The target was a MaoC family dehydratase from Salinimonas.

Target sequence: MQTVTREALLASAGQTLPVTDWFTITQSQIDNFADCTHDHQFIHIDAEKAARTPFGSTIAHGFLSLSMLSYFAQSFGLQAEGAVMGINYGLNKVRFITPVKVDSRIRCHASVAEVSQPNPQQIFVTYDITIELEGSDKPALVAQWIGVQVIDNNNQQES

Starting minibinder sequence: NFEDFDFEEEFDDLPPENAAAAAAAYMMYFGAGQSIDDILEILEEYYGMTEEQLEEIREKLEEFQ

In silico complex, binder last:
């Protein structure tokens, strides 16, 4: 997470953000996600049956891979000075492209698509997201993700 | 129907690149709930499938509707 002035954030549309480190999706993480979402389809949790598919292994839930955005944003995100919290506002689109096999590594490419401030307390940042899958010429997913930064104007520092 | 799907039989007579794309398409349909039109668009853009290949996949997916 990089702290910038509000002015710099508002001017950041078109900026490419640093690529994140690799993250390994493990079977333990997939199993935990299956438990918390109640999605125990065999392709995620049954290694023997999954090995008999064209994938040759279990695969992560698409939503597990998408949920990693909150983690990746700790690395690539831009934060305005005076921001007191961030809100996961929503997504304009998500496309799941390539299944993520167990023990695959993924990382996030992000750029700033749009920034707006409809009021003094809220800055909306739209990110263009590509989740890269190691060893694949196709991404795991692409998305457009909207975050809101809540600004505390009482202690705001201008630069 | 995903649990009833016979991956070995459905992919046995496809070239490897088409089998991988078809498997991905079935995951998009059953796992992620993506529409057939959206899936075919992804297969064309990212997997480079031809119109004939896309129509074959469309027909297979429509059998599950």
């Amino acid at each position: 997470m990089q702290t910038v002035t509000r002015e710099a954030l508002l001017a950041s549309a078109g900026q490419t953000l640093p690529v994140t480190d690799w993250f390994t999706i493990t079977q333990s993480q997939i199993d935990n996600f299956a438990d918390c979402t109640h999605d125990h389809q065999f392709i995620h949790i049954d290694a023997e049956k999954a090995a008999r598919t064209p994938f040759g292994s279990t695969i992560a839930h698409g939503f597990l891979s998408l949920s990693m955005l909150s983690y990746f944003a700790q690395s690539f995100g831009l934060q305005a000075e005076g921001a007191v919290m961030g809100i996961n506002y929503g997504l304009n689109k998500v496309r799941f492209i390539t299944p993520v096999k167990v023990d695959s590594r993924i990382r996030c490419h992000a750029s700033v698509a749009e920034v707006s401030q409809p009021n003094p307390q809220q800055i909306f940042v739209t990110y263009d997201i590509t989740i890269e899958l190691e060893g694949s010429d196709k991404p795991a997913l692409v998305a457009q993700w909207i975050g809101v930064q809540v600004i505390d104007n009482n202690n705001q520092q201008e630069s | 129907n995903f649990e009833d799907f016979d991956f070995e039989e459905e992919f046995d007579d496809l070239p490897p690149e088409n089998a991988a794309a078809a498997a991905a398409a079935y995951m998009m349909y059953f796992g992620a709930g993506q529409s057939i039109d959206d899936i075919l668009e992804i297969l064309e853009e990212y997997y480079g499938m031809t119109e004939e290949q896309l129509e074959e996949i469309r027909e297979k997916l429509e059998e599950f509707q």

Every structure and effect reported here was computed rather than measured, with each outcome resting on a model's assessment of the predicted interface.

## Trial 1: Positions 30 and 47

The binder substitutions Phe30→Leu/Tyr47→Lys lowered predicted affinity relative to the starting design, which remained the parent sequence. Phe30 had made no stable contact, whereas Tyr47 lay against target Ile97 and Lys138 and hydrogen-bonded to the Ile97 backbone. The variant could not be placed reliably, but a lysine would plausibly forfeit that bond and bring positive charge near target Lys138.

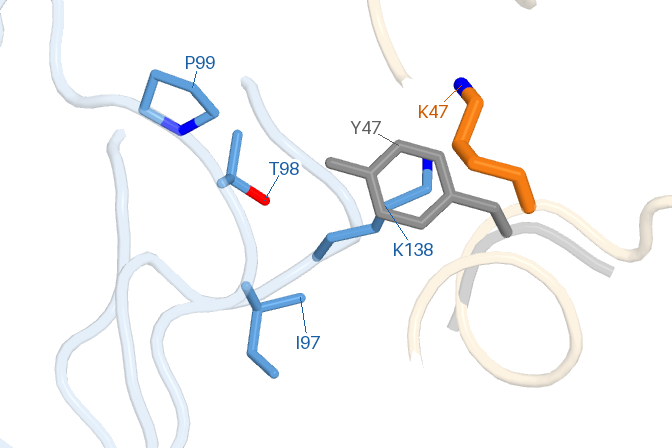
Tyr47→Lys overlaid on the parent pose near target Ile97, Thr98, Pro99 and Lys138, with the old side chain gray, the new orange and target residues blue. Here and below, any dashes link polar atoms that lie close in one sampled model; the text goes by what most predictions agree on, which may be fewer bonds.

## Trial 2: Positions 3, 24 and 34

The Glu3→Trp/Ala24→Leu/Gln34→Trp variant seemingly had lower modelled affinity than the parent sequence, and its binding mode was uncertain. Glu3 had only grazed target Phe42, Ala24 had rested on target Pro99, and Gln34 had hydrogen-bonded to the backbone of target Phe96. Each replacement was bulkier, so crowding or loss of that bond may have contributed.

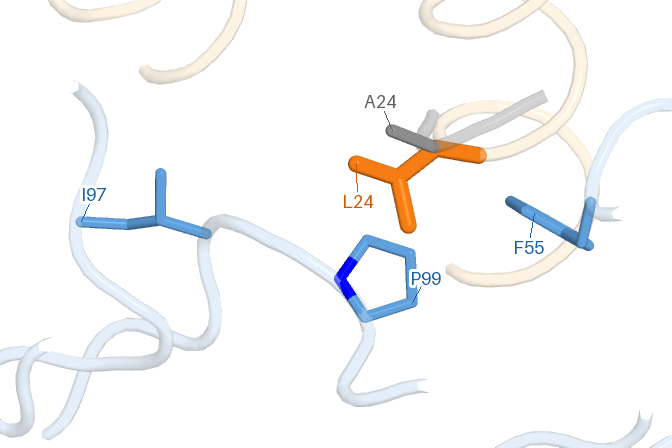
Ala24→Leu beside target Phe55, Ile97 and Pro99.

## Trial 3: Positions 7, 32 and 47

In this model, Phe7→His/Ala32→Val/Tyr47→Asn appeared to leave the binder worse at binding, with no dependable placement. Phe7, in the first helix, had covered target Phe42, Thr53 and Pro54, a largely nonpolar patch probably less suited to histidine. Ala32 had touched target Phe96. Asparagine at 47 was likely too short to reproduce the tyrosine's packing and backbone bond.

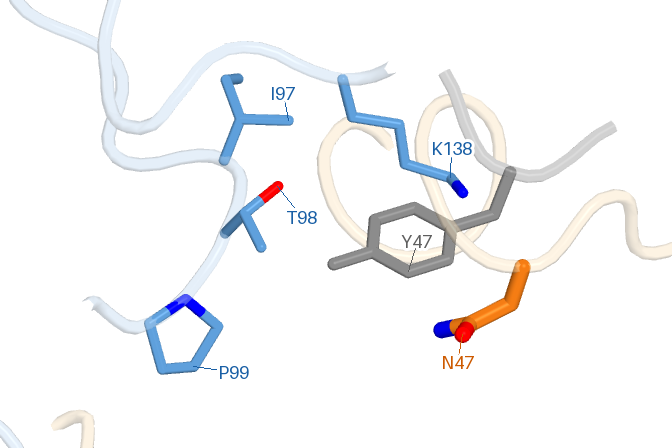
Tyr47→Asn overlaid on the parent pose near target Ile97, Thr98, Pro99 and Lys138.

## Trial 4: Positions 2 and 42

Predicted affinity for the Phe2→Val/Ile42→Met variant went down. Phe2, in the N-terminal loop, had contacted target Phe42 and Ile43, while Ile42, in the third helix, had lain against target Arg95 and Ile97. Both replacements stayed hydrophobic, and without a trustworthy complex the decline could not be traced to either.

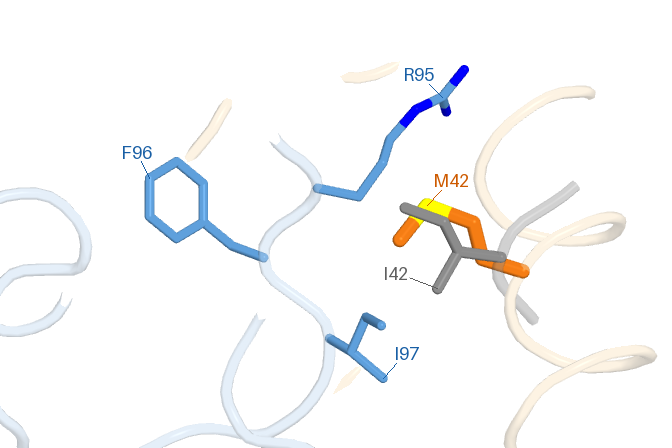
Ile42→Met beside target Arg95, Phe96 and Ile97.

## Trial 5: Positions 2 and 20

For Phe2→Leu/Ala20→Glu, the computed result was an improvement in affinity, and the variant became the parent sequence. Leu2 met target Gln41, whereas the phenylalanine had packed against target Phe42 and Ile43. In the second helix, Ala20 had lacked a stable partner, but the longer, acidic Glu20 reached target Phe55 and formed a salt bridge with target Lys101. That added reach may have helped, although neither substitution was tested alone.

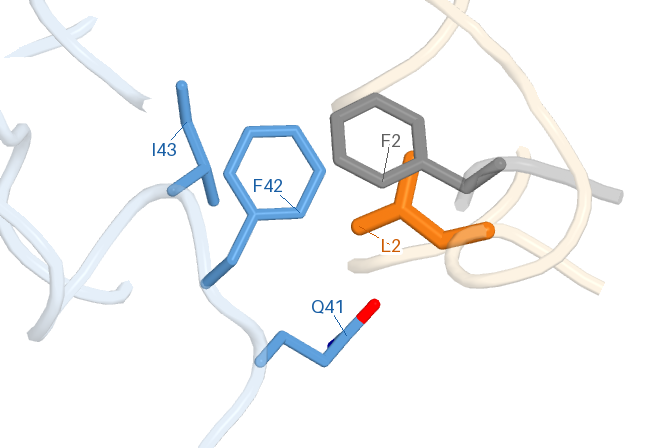
Phe2→Leu beside target Gln41, Phe42 and Ile43.

## Trial 6: Positions 27, 31 and 32

The Met27→Tyr/Gly31→Asp/Ala32→Ile variant seemingly had higher predicted affinity than the parent sequence, and replaced it. Met27 had contacted target Ile43, Phe55 and Ile59; tyrosine gave up Ile43 but extended to target Thr98 and Pro99. Gly31 had merely brushed target Phe63, whereas aspartate hydrogen-bonded to target Gln41 and His44, despite the like charge of nearby target Asp39. Ile32 kept the contact with target Phe96.

Elsewhere, binder Tyr47 gained a hydrogen bond to target Thr98, and binder Glu20 lost its salt bridge. A broad ring bridging nonpolar residues, together with new polar bonds, plausibly outweighed the losses.

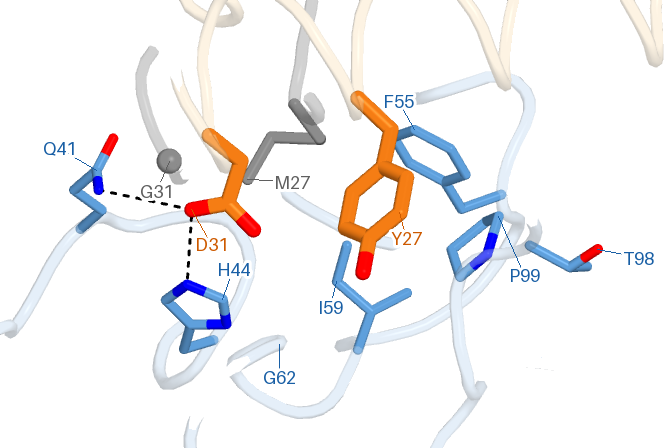
Met27→Tyr/Gly31→Asp among target Gln41, His44, Phe55, Ile59, Gly62, Thr98 and Pro99.

## Trial 7: Positions 38 and 46

In this model, Asp38→Glu/Tyr46→Leu appeared to leave the binder much worse at binding. Asp38 had been marginal to target Arg95, and glutamate found no lasting partner. Tyr46 had spanned target Ile97 and Pro139, but leucine reached only Ile97. Aromatic rings pack well against proline, making this loss a plausible cause, though binder hydrogen bonds from Asp31 to target Gln41 and from Gln34 to target Phe96 also disappeared.

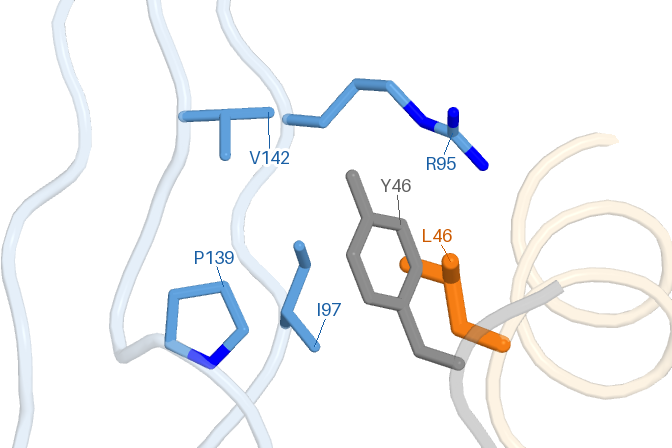
Tyr46→Leu beside target Arg95, Ile97, Pro139 and Val142.

## Trial 8: Positions 31, 38 and 46

Predicted affinity for the Asp31→Ser/Asp38→Val/Tyr46→Lys variant fell sharply, and its placement was unresolved. Serine removed the carboxylate that had bonded to target Gln41 and His44, valine replaced a peripheral aspartate, and lysine put a charge where a ring had covered target Ile97 and Pro139. The changes at 31 and 46 could each have been costly.

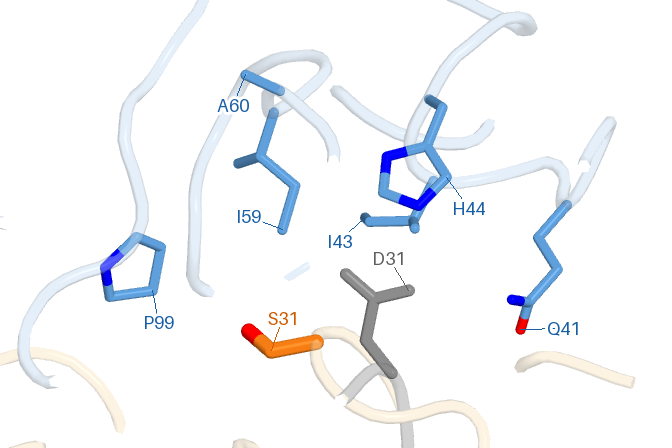
Asp31→Ser near target Gln41, Ile43, His44, Ile59, Ala60 and Pro99.

## Trial 9: Positions 7, 26 and 30

For Phe7→Tyr/Tyr26→Leu/Phe30→Met, the computed result was a gain in affinity, and all three substitutions were carried forward. Tyr7 retained target Thr53 and Pro54 and recovered target Phe42, which Phe7 had lost in trial 6. Leu26 settled against target Pro54 and Phe55, where the tyrosine had made no consistent contact. Phe30 had only skimmed target Gln41; Met30 bonded to it through the backbone and packed against target Phe42 and Ile43.

Binder Leu2 left those last two residues, while binder Tyr27 gained target Gly62. The slimmer side chains at 26 and 30 may have let the second helix fit this surface more closely.

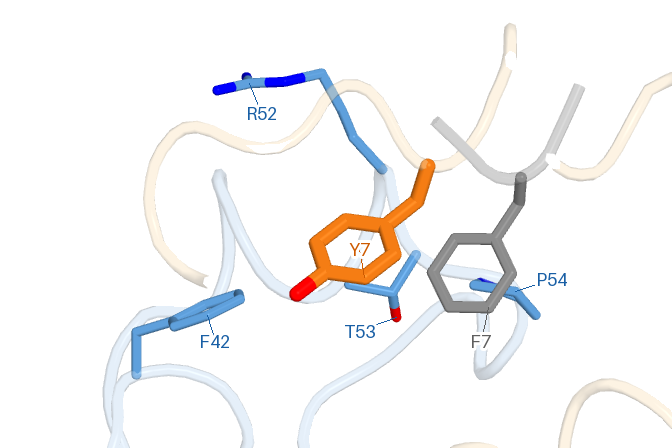
Phe7→Tyr beside target Phe42, Arg52, Thr53 and Pro54.

## Trial 10: Positions 3, 28 and 30

The Glu3→Met/Met28→Tyr/Met30→His variant seemingly had lower modelled affinity than the parent sequence. Met28 had scarcely reached the target, whereas Tyr28 contacted target Phe96, Ile97 and Pro99 and hydrogen-bonded to the Thr98 backbone. However, the binder shifted, and Met3 and His30 were left without stable partners. Losing Glu3's salt bridge to target Lys49 and Met30's nonpolar packing probably outweighed the new contacts.

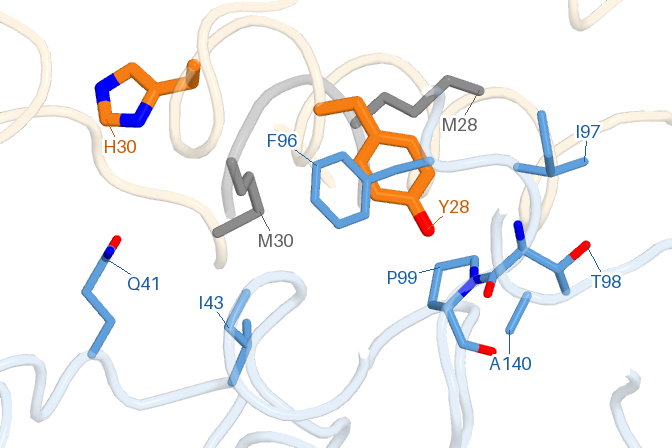
Met28→Tyr/Met30→His among target Gln41, Ile43, Phe96, Ile97, Thr98, Pro99 and Ala140.

## Trial 11: Positions 13 and 28

In this model, Asp13→Gln/Met28→Ile appeared to leave the binder far worse at binding, and no reliable complex emerged. Asp13, in a loop, had no regular target partner, and Met28 lay only at the fringe of target Phe96 and Ile97. These contacts did not explain so large an effect.

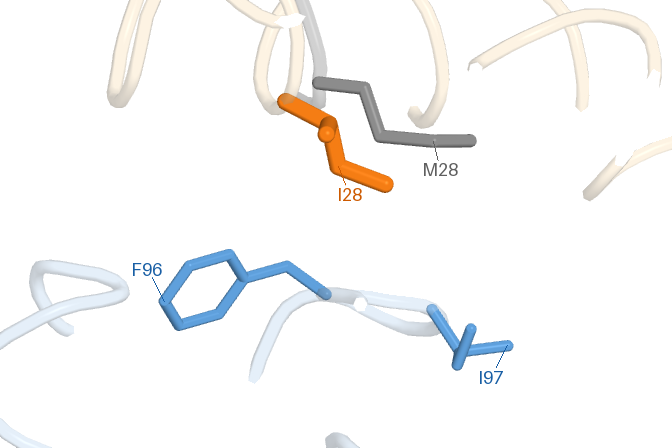
Met28→Ile beside target Phe96 and Ile97.

## Trial 12: Positions 11 and 23

Predicted affinity for the Phe11→Trp/Ala23→Glu variant stayed about the same, and the parent sequence was retained. Trp11 rested on target Pro54, as phenylalanine had. Glu23 kept the alanine's contacts with target Pro54 and Phe55, adding target Pro99 and a salt bridge to target Lys101. Binder Tyr7 meanwhile lost target Phe42, which may have offset those gains.

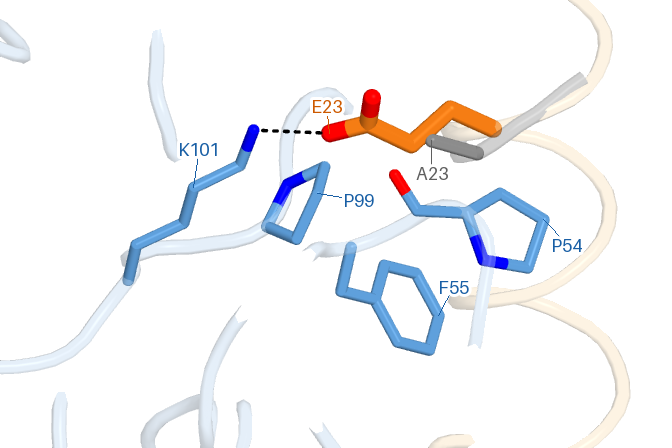
Ala23→Glu beside target Pro54, Phe55, Pro99 and Lys101.

## Trial 13: Positions 5 and 42

For Phe5→Ile/Ile42→Val, the computed result was no appreciable departure in affinity, so neither substitution was kept. Loop position 5 lacked a stable target contact with either residue. Val42 touched target Ile97, whereas isoleucine had touched target Arg95, suggesting that one β-branched hydrophobic side chain could stand in for the other.

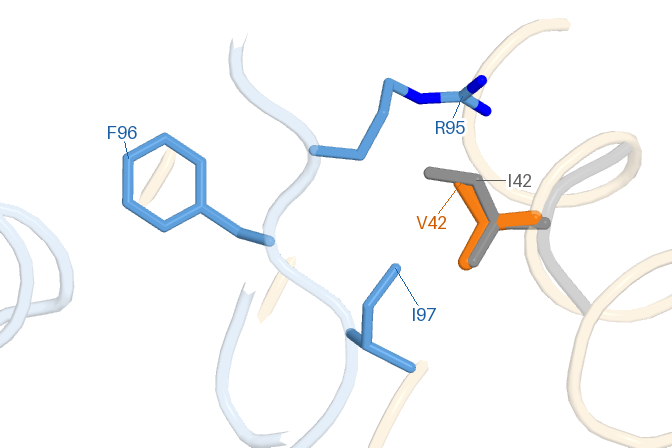
Ile42→Val beside target Arg95, Phe96 and Ile97.

## Trial 14: Positions 23, 42 and 46

The Ala23→Val/Ile42→Gln/Tyr46→Met variant seemingly had far lower predicted affinity than the parent sequence. Val23 preserved the contacts with target Pro54 and Phe55, but polar Gln42 largely withdrew from target Arg95. Met46, like leucine earlier, held target Ile97 and missed Pro139. Binder Tyr47 also lost its bond to the target Ile97 backbone, suggesting that the third helix had loosened.

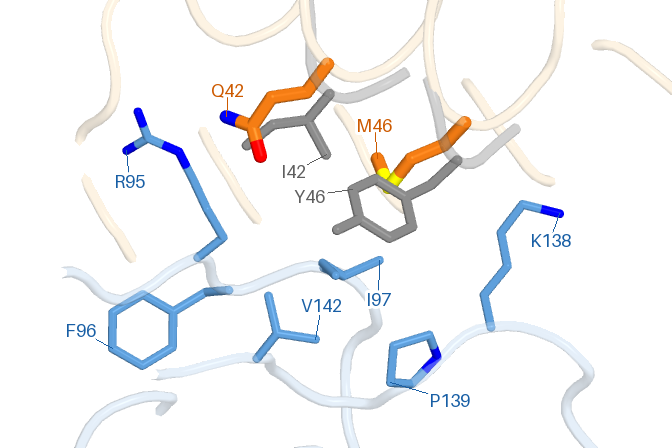
Tyr46→Met/Ile42→Gln among target Arg95, Phe96, Ile97, Lys138, Pro139 and Val142.

## Trial 15: Positions 8, 20 and 42

In this model, Glu8→Phe/Glu20→Pro/Ile42→Leu appeared to leave the binder worse at binding. Glu8 had just reached target Arg52, whereas Phe8 occupied target Phe42, Thr53 and Pro54, apparently competing with binder Tyr7, which lost Thr53. Leu42 retained target Arg95. Pro20 gave up the salt bridge that glutamate by then made with target Lys138, and binder Glu3 lost its own to target Lys49. These losses may explain the decline.

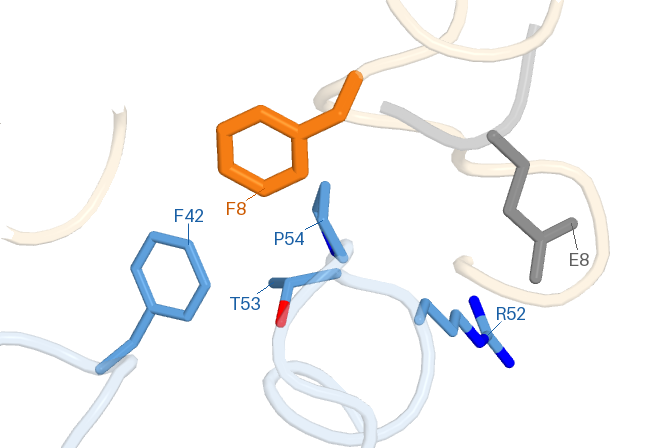
Glu8→Phe near target Phe42, Arg52, Thr53 and Pro54, with the parent binder overlaid on the new pose.

## Trial 16: Positions 7, 26 and 27

Predicted affinity for the Tyr7→Phe/Leu26→Tyr/Tyr27→Met variant went down. Each substitution restored a starting residue. Phe7 lost target Phe42, Tyr26 only grazed target Phe55 and left Pro54, and Met27 kept most of the tyrosine's partners but not target Gly62. The result supported the value of the three parent residues collectively, without separating their contributions.

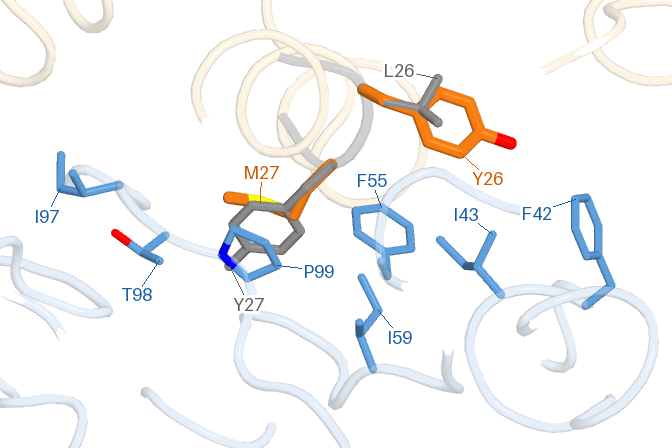
Tyr27→Met/Leu26→Tyr among target Phe42, Ile43, Phe55, Ile59, Ile97, Thr98 and Pro99.

## The final design and the target's preferences

The best design was that of trial 9, which carried the substitutions of trials 5, 6 and 9. Its interface was confidently modelled, and its predicted affinity far exceeded that of the starting design.

Final sequence: NLEDFDYEEEFDDLPPENAEAAAAALYMYMDIGQSIDDILEILEEYYGMTEEQLEEIREKLEEFQ

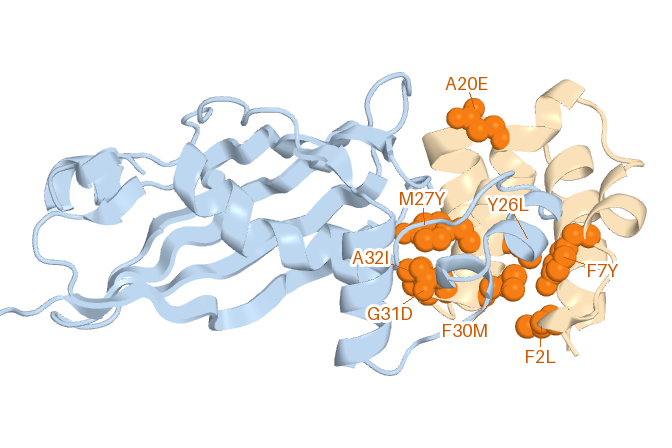
The final complex, with the target pale blue, the binder pale orange and side chains differing from the start as orange spheres.

Although no substitution was tested alone, the predictions favored a closely fitting, mostly nonpolar second helix. Binder Tyr27 spanned target Phe55, Ile59, Gly62, Phe96, Thr98 and Pro99, flanked by Leu26 on target Pro54 and Phe55, flexible Met30 on target Phe42 and Ile43, and Ile32 on target Phe96. Aromatic residues at binder positions 7 and 11 covered target Pro54, with tyrosine at 7 also reaching target Phe42.

In the third helix, the predictions favored tyrosine at 46, against target Ile97 and Pro139, and at 47, bonded to the target Ile97 backbone and Thr98, with isoleucine or valine at 42. Acidic binder residues supplied polar anchors: Asp31 for target His44 and the Gly62 backbone, and Glu3, Glu20 and Glu45 for target Lys49, Lys138 and Arg95, respectively.

The changes to avoid, on these predictions, were replacing Tyr46, which always accompanied a large decline, replacing Tyr47 or Met28, and removing the carboxylates at 3, 20 or 31. Extra contacts brought no predicted benefit in the variants that also shifted the binder or lost established packing at target Phe42.